Biochemist: The target is an anti-sigma factor antagonist from Clostridia: MRLLHKKIGNTLVIRPEGELDMSVAEPFRQGVDQLLEQHPGCDLCLDLEAVSFIDSSGLGVILGRYKKLSATRLKMSICSPRPPVKRILELSGVMRIMPVYDSLEQLAQM

The starting nanobody, numbered sequentially along its chain, is: QVQLVETGGGLVQPGGSLRLSCTASGFTSDPLYATWYRQAPGKQRELVAVILLLIDSTNYTDSVRGRFTISRDNTKNMVYLQMNSLKPEDTAVYYCNVDDAPSWGQGTQVTVSS

Predicted structure:
């Protein structure tokens, strides 16, 4: 899975696209891990602007990366979820675990 | 550090059932999700099932949907995989993982053969 990415300060911003479901969970996990390896010591932000749907398998990948980063005292956040995806993040409890910003500009003000 | 122990594998005939158990310990914080993987000889480890522990939301790979059920014990850090209607192609070493911990258990062998 190819993932668009960029750095803003010490934060690696990764932007997946499409549906984050069981069919892409492993490529998504591997892609994020590969980028994290290429940018050691960076916090992570997942930019969900281009994500139309997410299920429990996609949420699992997000939660696993959160735990991986927390183990090395790095932070994880989400930005720009579309309203249906944001509601899933609320109902699943993800928003209680990590910051969710309405836009990438909110992250950049840090 | 997280330790994972898989049990419950064995030899069964096609159409049979097995229940796998995963005991996880050594967490510094409450687990958020758990997975089952399997690895057949000469193949890559593949994702089989996932459960989000906060809300018990589950998902499965297509080849096991309707036959396998992932679940957990609310009072223990235990995760289960109920496997029904087993087929020869389900033969593999099964591994659990919790929160994508970097360490793996030994796995438990499931063999479906007549």
């Amino acid at each position: 899975m190819r993932l668009l990415h960029k750095k803003i300060g010490n934060t690696l911003v990764i932007r997946p696209e499409g549906e984050l479901d069981m069919s892409v969970a492993e490529p998504f996990r591997q892609g994020v891990d590969q980028l994290l390896e290429q940018h050691p010591g960076c916090d992570l932000c997942l930019d969900l602007e281009a994500v139309s749907f997410i299920d429990s398998s996609g949420l699992g990948v997000i939660l696993g990366r959160y735990k991986k980063l927390s183990a090395t005292r790095l932070k994880m956040s989400i930005c720009s979820p579309r309203p249906p995806v944001k509601r899933i993040l609320e109902l699943s409890g993800v928003m209680r675990i990590m910051p969710v910003y309405d836009s990438l500009e909110q992250l950049a003000q840090m | 550090q997280v330790q994972l122990v898989e049990t419950g594998g064995g030899l069964v005939q096609p159409g049979g059932s097995l229940r796998l158990s995963c005991t996880a310990s050594g967490f510094t914080s409450d687990p958020l999700y758990a997975t089952w993987y399997r690895q057949a000889p000469g193949k890559q480890r593949e994702l089989v099932a996932v459960i989000l522990l906060l809300i018990d939301s589950t998902n499965y790979t297509d080849s096991v949907r309707g036959r396998f059920t992932i679940s957990r014990d609310n009072t223990k850090n235990m995760v289960y995989l109920q496997m029904n209607s087993l087929k020869p192609e389900d033969t593999a070493v099964y591994y659990c993982n919790v929160d994508d911990a970097p360490s793996w258990g030994q796995g438990t062998q499931v063999t479906v053969s007549s």

Structural biologist: All structures and outcomes here are computed predictions, not measurements.

Biochemist: What happens in the first round, with proline in place of the binder's Asp100?

Structural biologist: The modelled interface deteriorates sharply. Asp100, in CDR3, forms salt bridges with the target's Arg29 and Arg65 and rests against Gly64. The variant has no reliable pose, plausibly because proline removes the charge that complements those arginines.

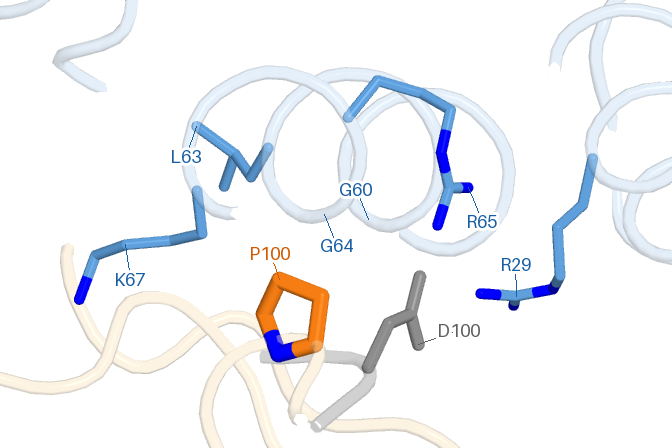
Proline in place of Asp100, overlaid on the earlier pose near target Arg29 and Arg65, with the old side chain gray, the new one orange and target residues blue. The close-ups each come from a single predicted structure, whose polar contacts are dashed; some don't hold up in repeat predictions, and the text doesn't count them.

Biochemist: And tryptophan in place of Tyr33, in CDR1?

Structural biologist: Predicted binding is greatly reduced. Tyrosine hydrogen-bonds to the target's Arg29 and the Gly60 backbone, and lies against Gly60, Leu63 and Gly64. No dependable pose emerges with tryptophan, which may be too bulky for this stretch of helix.

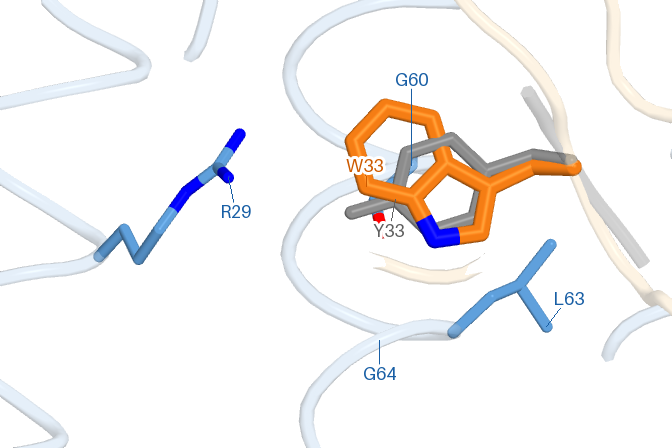
Tryptophan in place of Tyr33, with target Arg29, Gly60, Leu63 and Gly64.

Biochemist: What about tyrosine in place of Asp99, in CDR3?

Structural biologist: Predicted binding falls steeply. Asp99 sits against the target's Lys67 and forms a salt bridge with it. A neutral ring cannot supply that pairing, which may be why the variant's placement is uncertain.

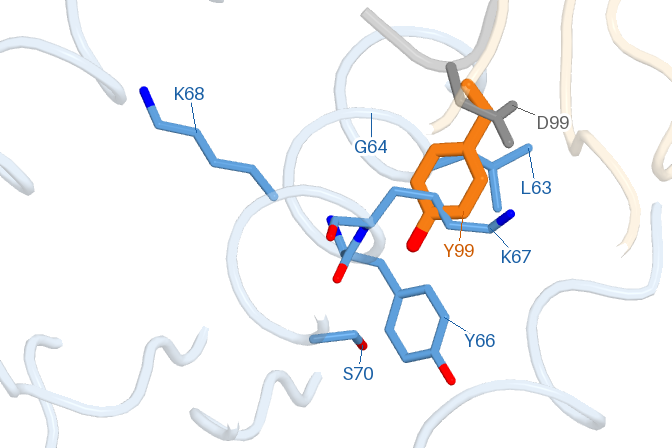
Tyrosine in place of Asp99, overlaid on the earlier pose near target Lys67.

Biochemist: How does phenylalanine fare in place of Leu32, in CDR1?

Structural biologist: The modelled interface deteriorates. Leucine nestles among the target's Leu63, Tyr66, Lys67 and Ile97. Phenylalanine is also hydrophobic but gives no trustworthy pose, suggesting that shape matters here too.

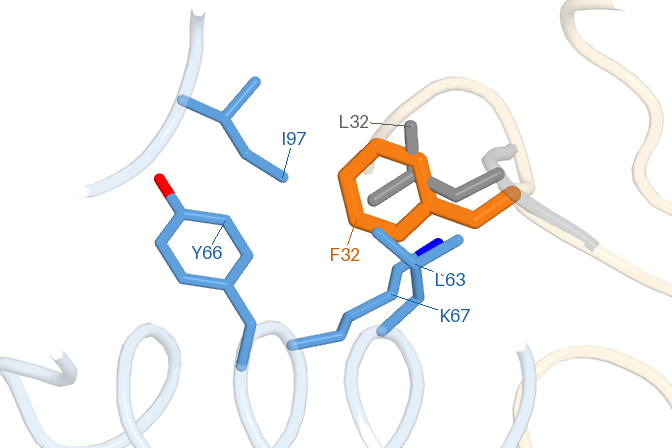
Phenylalanine in place of Leu32, with target Leu63, Tyr66, Lys67 and Ile97.

Biochemist: What does threonine do in place of Ile55, in CDR2?

Structural biologist: The modelled interface improves greatly, and this design becomes the incumbent. Both side chains touch the target's Ser92, so the contacts do not explain the gain. A smaller, polar residue may simply suit a serine neighbour.

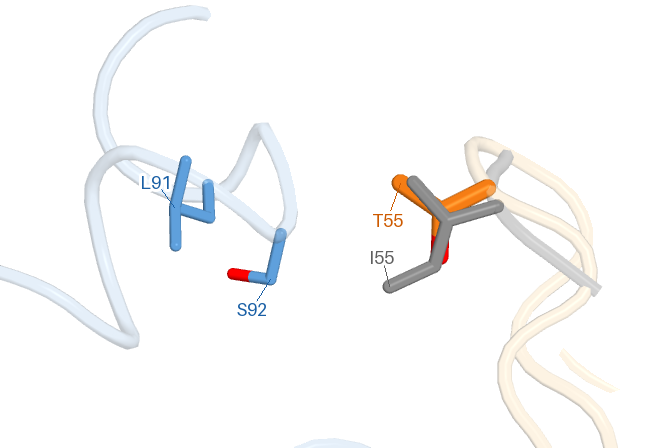
Threonine in place of Ile55, with target Leu91 and Ser92.

Biochemist: Next door, what about valine in place of Leu54?

Structural biologist: Predicted binding is much reduced against the new incumbent. Leucine rests on the target's Gly93, whereas valine only grazes Ser92 and Arg96. It may be too short, and a new hydrogen bond from the binder's Asn59 backbone to target Ser56 does not compensate.

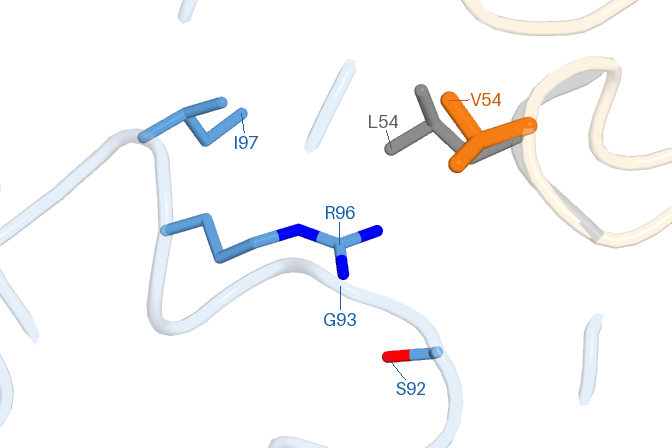
Valine in place of Leu54, with target Ser92, Gly93 and Arg96.

Biochemist: And valine in place of the binder's Ser57, also in CDR2?

Structural biologist: The modelled interface deteriorates badly. This serine hydrogen-bonds to the target's Ser56, and the variant cannot be placed with confidence. Valine lacks the hydroxyl and adds branched bulk, and either could be responsible.

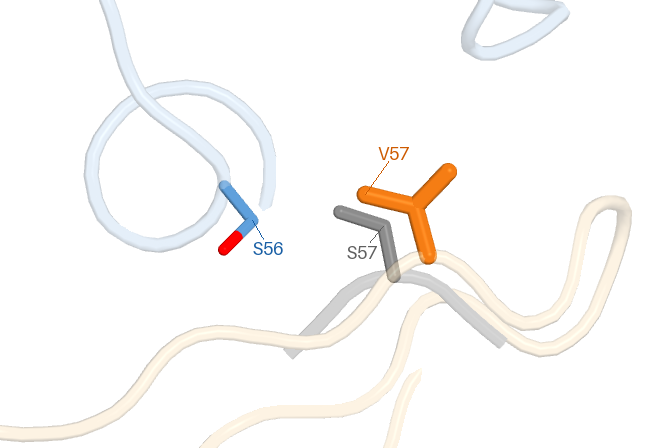
Valine in place of binder Ser57, with target Ser56.

Biochemist: Back in CDR3, what comes of serine in place of Asp100?

Structural biologist: Predicted binding is heavily reduced. In the incumbent, aspartate lies against the target's Arg29 and pairs with both Arg29 and Arg65. Serine, like proline, leaves the pose unresolved. Since it imposes none of proline's backbone constraints, lost charge is the likelier shared cause.

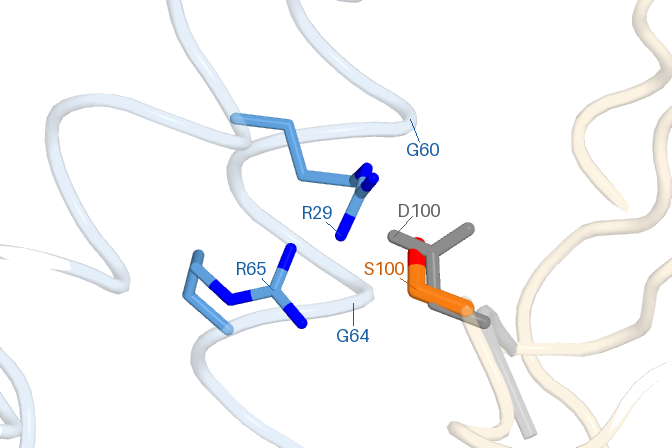
Serine in place of Asp100, with target Arg29 and Arg65.

Biochemist: How does the round with threonine in place of Asn59 go?

Structural biologist: The modelled interface improves, so Thr59 joins Thr55 in the incumbent. Asparagine, in CDR2, touches the target's Met22 and hydrogen-bonds to Asp55. Threonine gives up that bond but keeps Met22 and adds packing against target Ser56 and Ser57, perhaps fitting this surface more snugly.

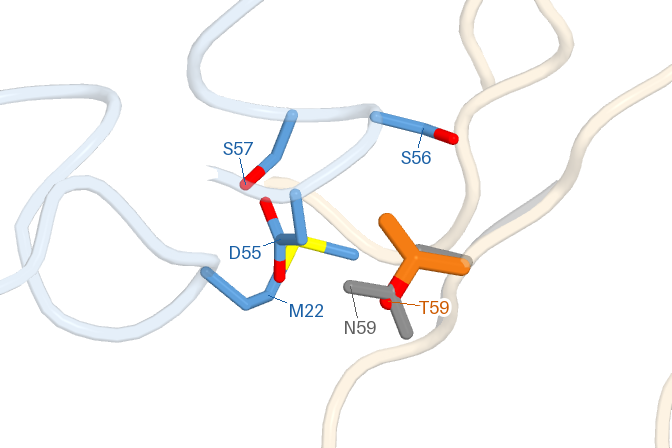
Threonine in place of Asn59, with target Met22, Asp55, Ser56 and Ser57.

Biochemist: What about asparagine in place of Val50, in CDR2?

Structural biologist: Predicted binding drops a long way. Valine sits against the target's Ser57, while asparagine only brushes it and Ser56. The binder's Thr59 trades packing on Ser56 for hydrogen bonds, and framework Tyr37 loses its hydrogen bond and packing with target Glu26. The compact nonpolar valine may help seat the surrounding interface.

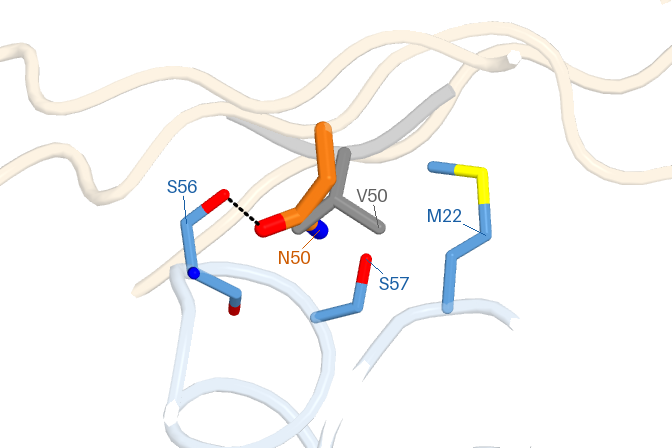
Asparagine in place of Val50, with target Met22, Ser56 and Ser57.

Biochemist: And phenylalanine in place of Leu52, in the same loop?

Structural biologist: The modelled interface deteriorates markedly. Leucine contacts the target's Ser56 and Leu59; phenylalanine keeps Leu59 but swaps Ser56 for Ser92. The binder's Leu54 backbone gains a hydrogen bond to target Arg96, and its Thr55 and Ser57 bond to the target's Leu91 backbone. However, Tyr37 lets go of target Glu26, and Val50 of target Ser57, as though the larger ring shifts the binder.

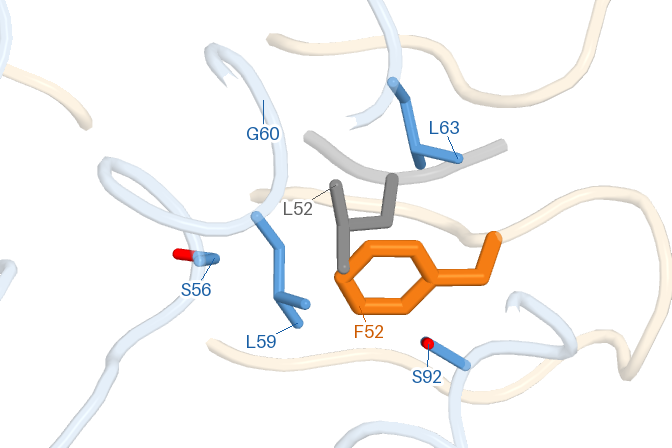
Phenylalanine in place of Leu52, with target Ser56, Leu59 and Ser92.

Biochemist: What does serine do in place of Thr59?

Structural biologist: Predicted binding is essentially unchanged, and the incumbent stays. Serine keeps the target's Met22 and exchanges packing on Ser56 and Ser57 for a hydrogen bond to the Ser56 backbone. The binder's Ser57 also gains a bond to target Ser56. These trades appear to balance.

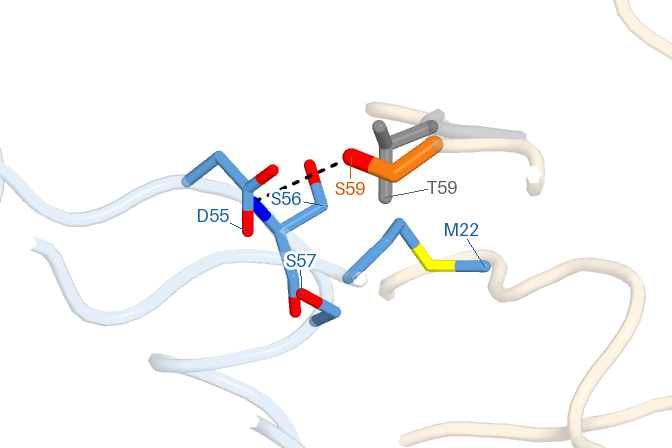
Serine in place of Thr59, with target Met22, Ser56 and Ser57.

Biochemist: And arginine in place of Leu54?

Structural biologist: The modelled interface holds about level, so leucine remains. Arginine gives up the target's Gly93 and brings positive charge near Arg96. The binder's Leu32 loses target Ile97, while its Ser57 gains a hydrogen bond to target Ser56. The contacts hardly explain this tolerance, though valine's result hints that length matters more than charge.

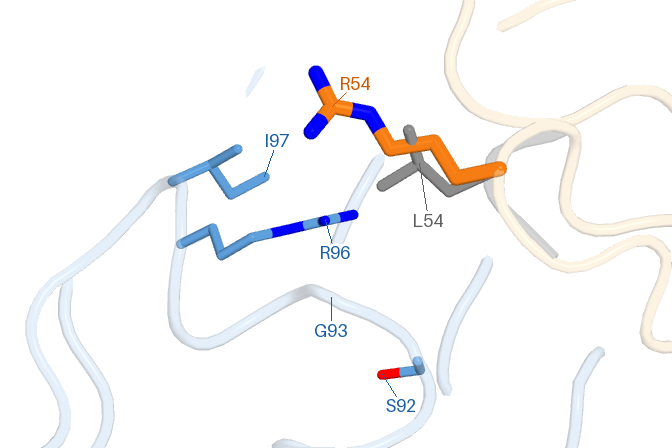
Arginine in place of Leu54, with target Gly93 and Arg96.

Biochemist: What happens with proline in place of Leu32?

Structural biologist: Predicted binding is severely reduced. Leucine's fit among the target's Leu63, Tyr66, Lys67 and Ile97 gives way to an uncertain pose. Proline has less reach and constrains the loop. Together with phenylalanine, it suggests that this patch prefers leucine's size and shape.

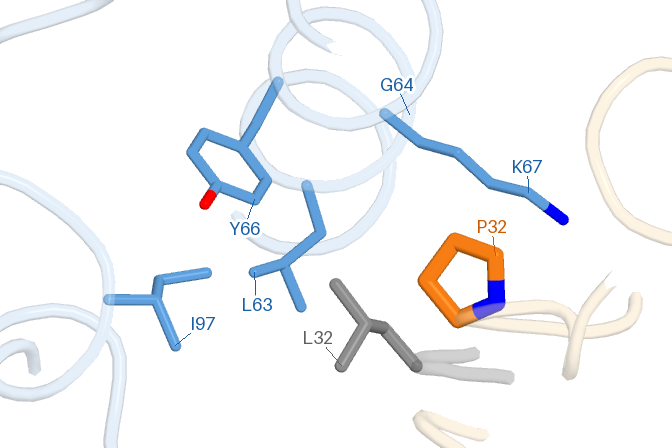
Proline in place of Leu32, with target Leu63, Tyr66, Lys67 and Ile97.

Biochemist: How about glutamine in place of Tyr33?

Structural biologist: Predicted binding is improved, and the mutation enters the incumbent. Tyrosine here hydrogen-bonds to the target's Gly60 backbone and lies against Gly60, Leu63 and Gly64; glutamine touches only Gly60. Lost contacts do not explain a gain, but given tryptophan's result, a slimmer side chain may sit more easily against this helix.

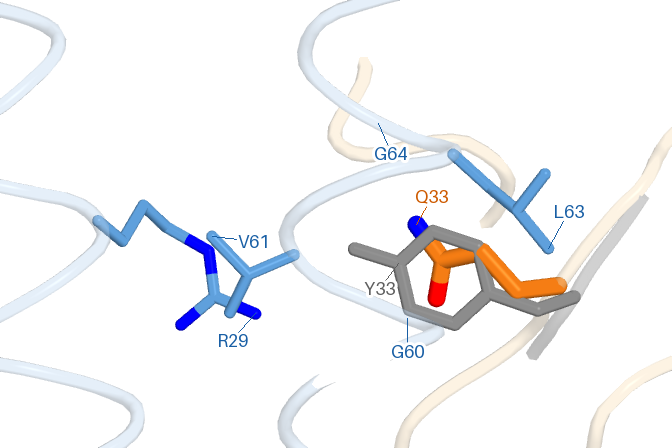
Glutamine in place of Tyr33, with target Gly60, Leu63 and Gly64.

Biochemist: And aspartate in place of Thr59?

Structural biologist: Predicted binding stays much the same, so threonine is kept. Aspartate retains the target's Met22, loses packing on Ser56 and Ser57, and puts negative charge near Asp55. Meanwhile, framework Leu47 gains contact with target Glu26. Since serine and aspartate both match threonine, its extra packing cannot be the whole reason it outperforms asparagine.

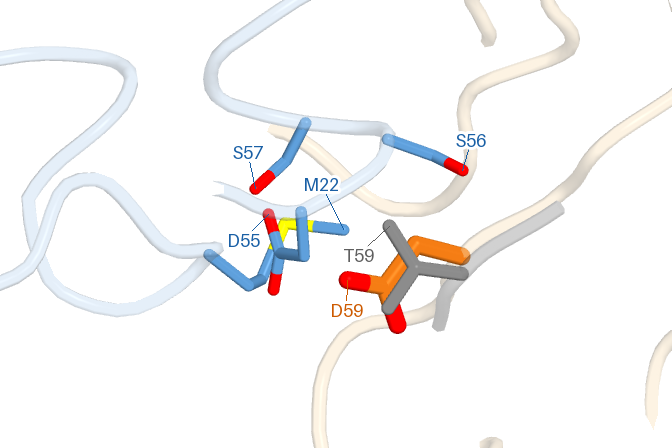
Aspartate in place of Thr59, with target Met22, Asp55, Ser56 and Ser57.

Biochemist: Which design is best overall?

Structural biologist: The one carrying Gln33, Thr55 and Thr59. Its interface is confidently modelled, and predicted binding is greatly improved over the start. Its sequence is: QVQLVETGGGLVQPGGSLRLSCTASGFTSDPLQATWYRQAPGKQRELVAVILLLTDSTTYTDSVRGRFTISRDNTKNMVYLQMNSLKPEDTAVYYCNVDDAPSWGQGTQVTVSS

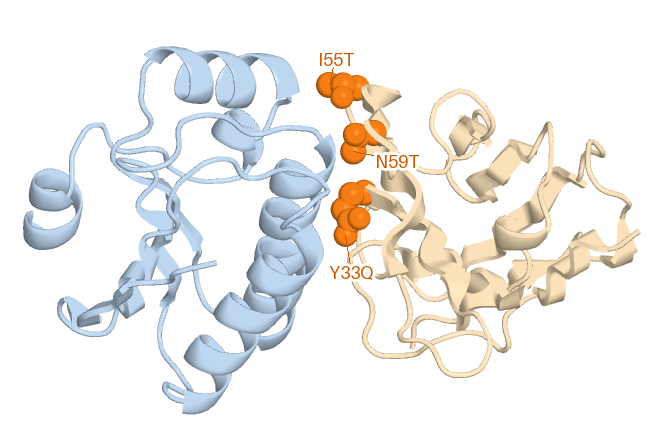
The whole final complex, with the target pale blue, the binder pale orange and side chains that differ from the start as orange spheres.

Biochemist: So what does this target want from a binder?

Structural biologist: The predictions favor acidic CDR3 residues facing its basic ones: Asp99 for the target's Lys67, and Asp100 for Arg29 and Arg65. They favor nonpolar side chains of modest size for packing: Leu32 at the patch around target Leu63 and Ile97, Val50 against target Ser57, and Leu52 against target Ser56 and Leu59.

Elsewhere on the binder, they favor a slim glutamine at 33, small polar residues at 55 and 57, and leucine or arginine over valine at 54. Position 59 accepts threonine, serine or aspartate. The binder's Ser29 and Asp30 backbone also hydrogen-bond to target Lys67, its Tyr37 to Glu26 and Arg29, and its Leu47 covers Met22, though none of these is varied.

The predictions argue against neutralizing either CDR3 aspartate, larger aromatic residues at 32, 33 or 52, proline at 32, asparagine at 50 and valine at 57. Extra hydrogen bonds do not appear to make up for disturbed packing.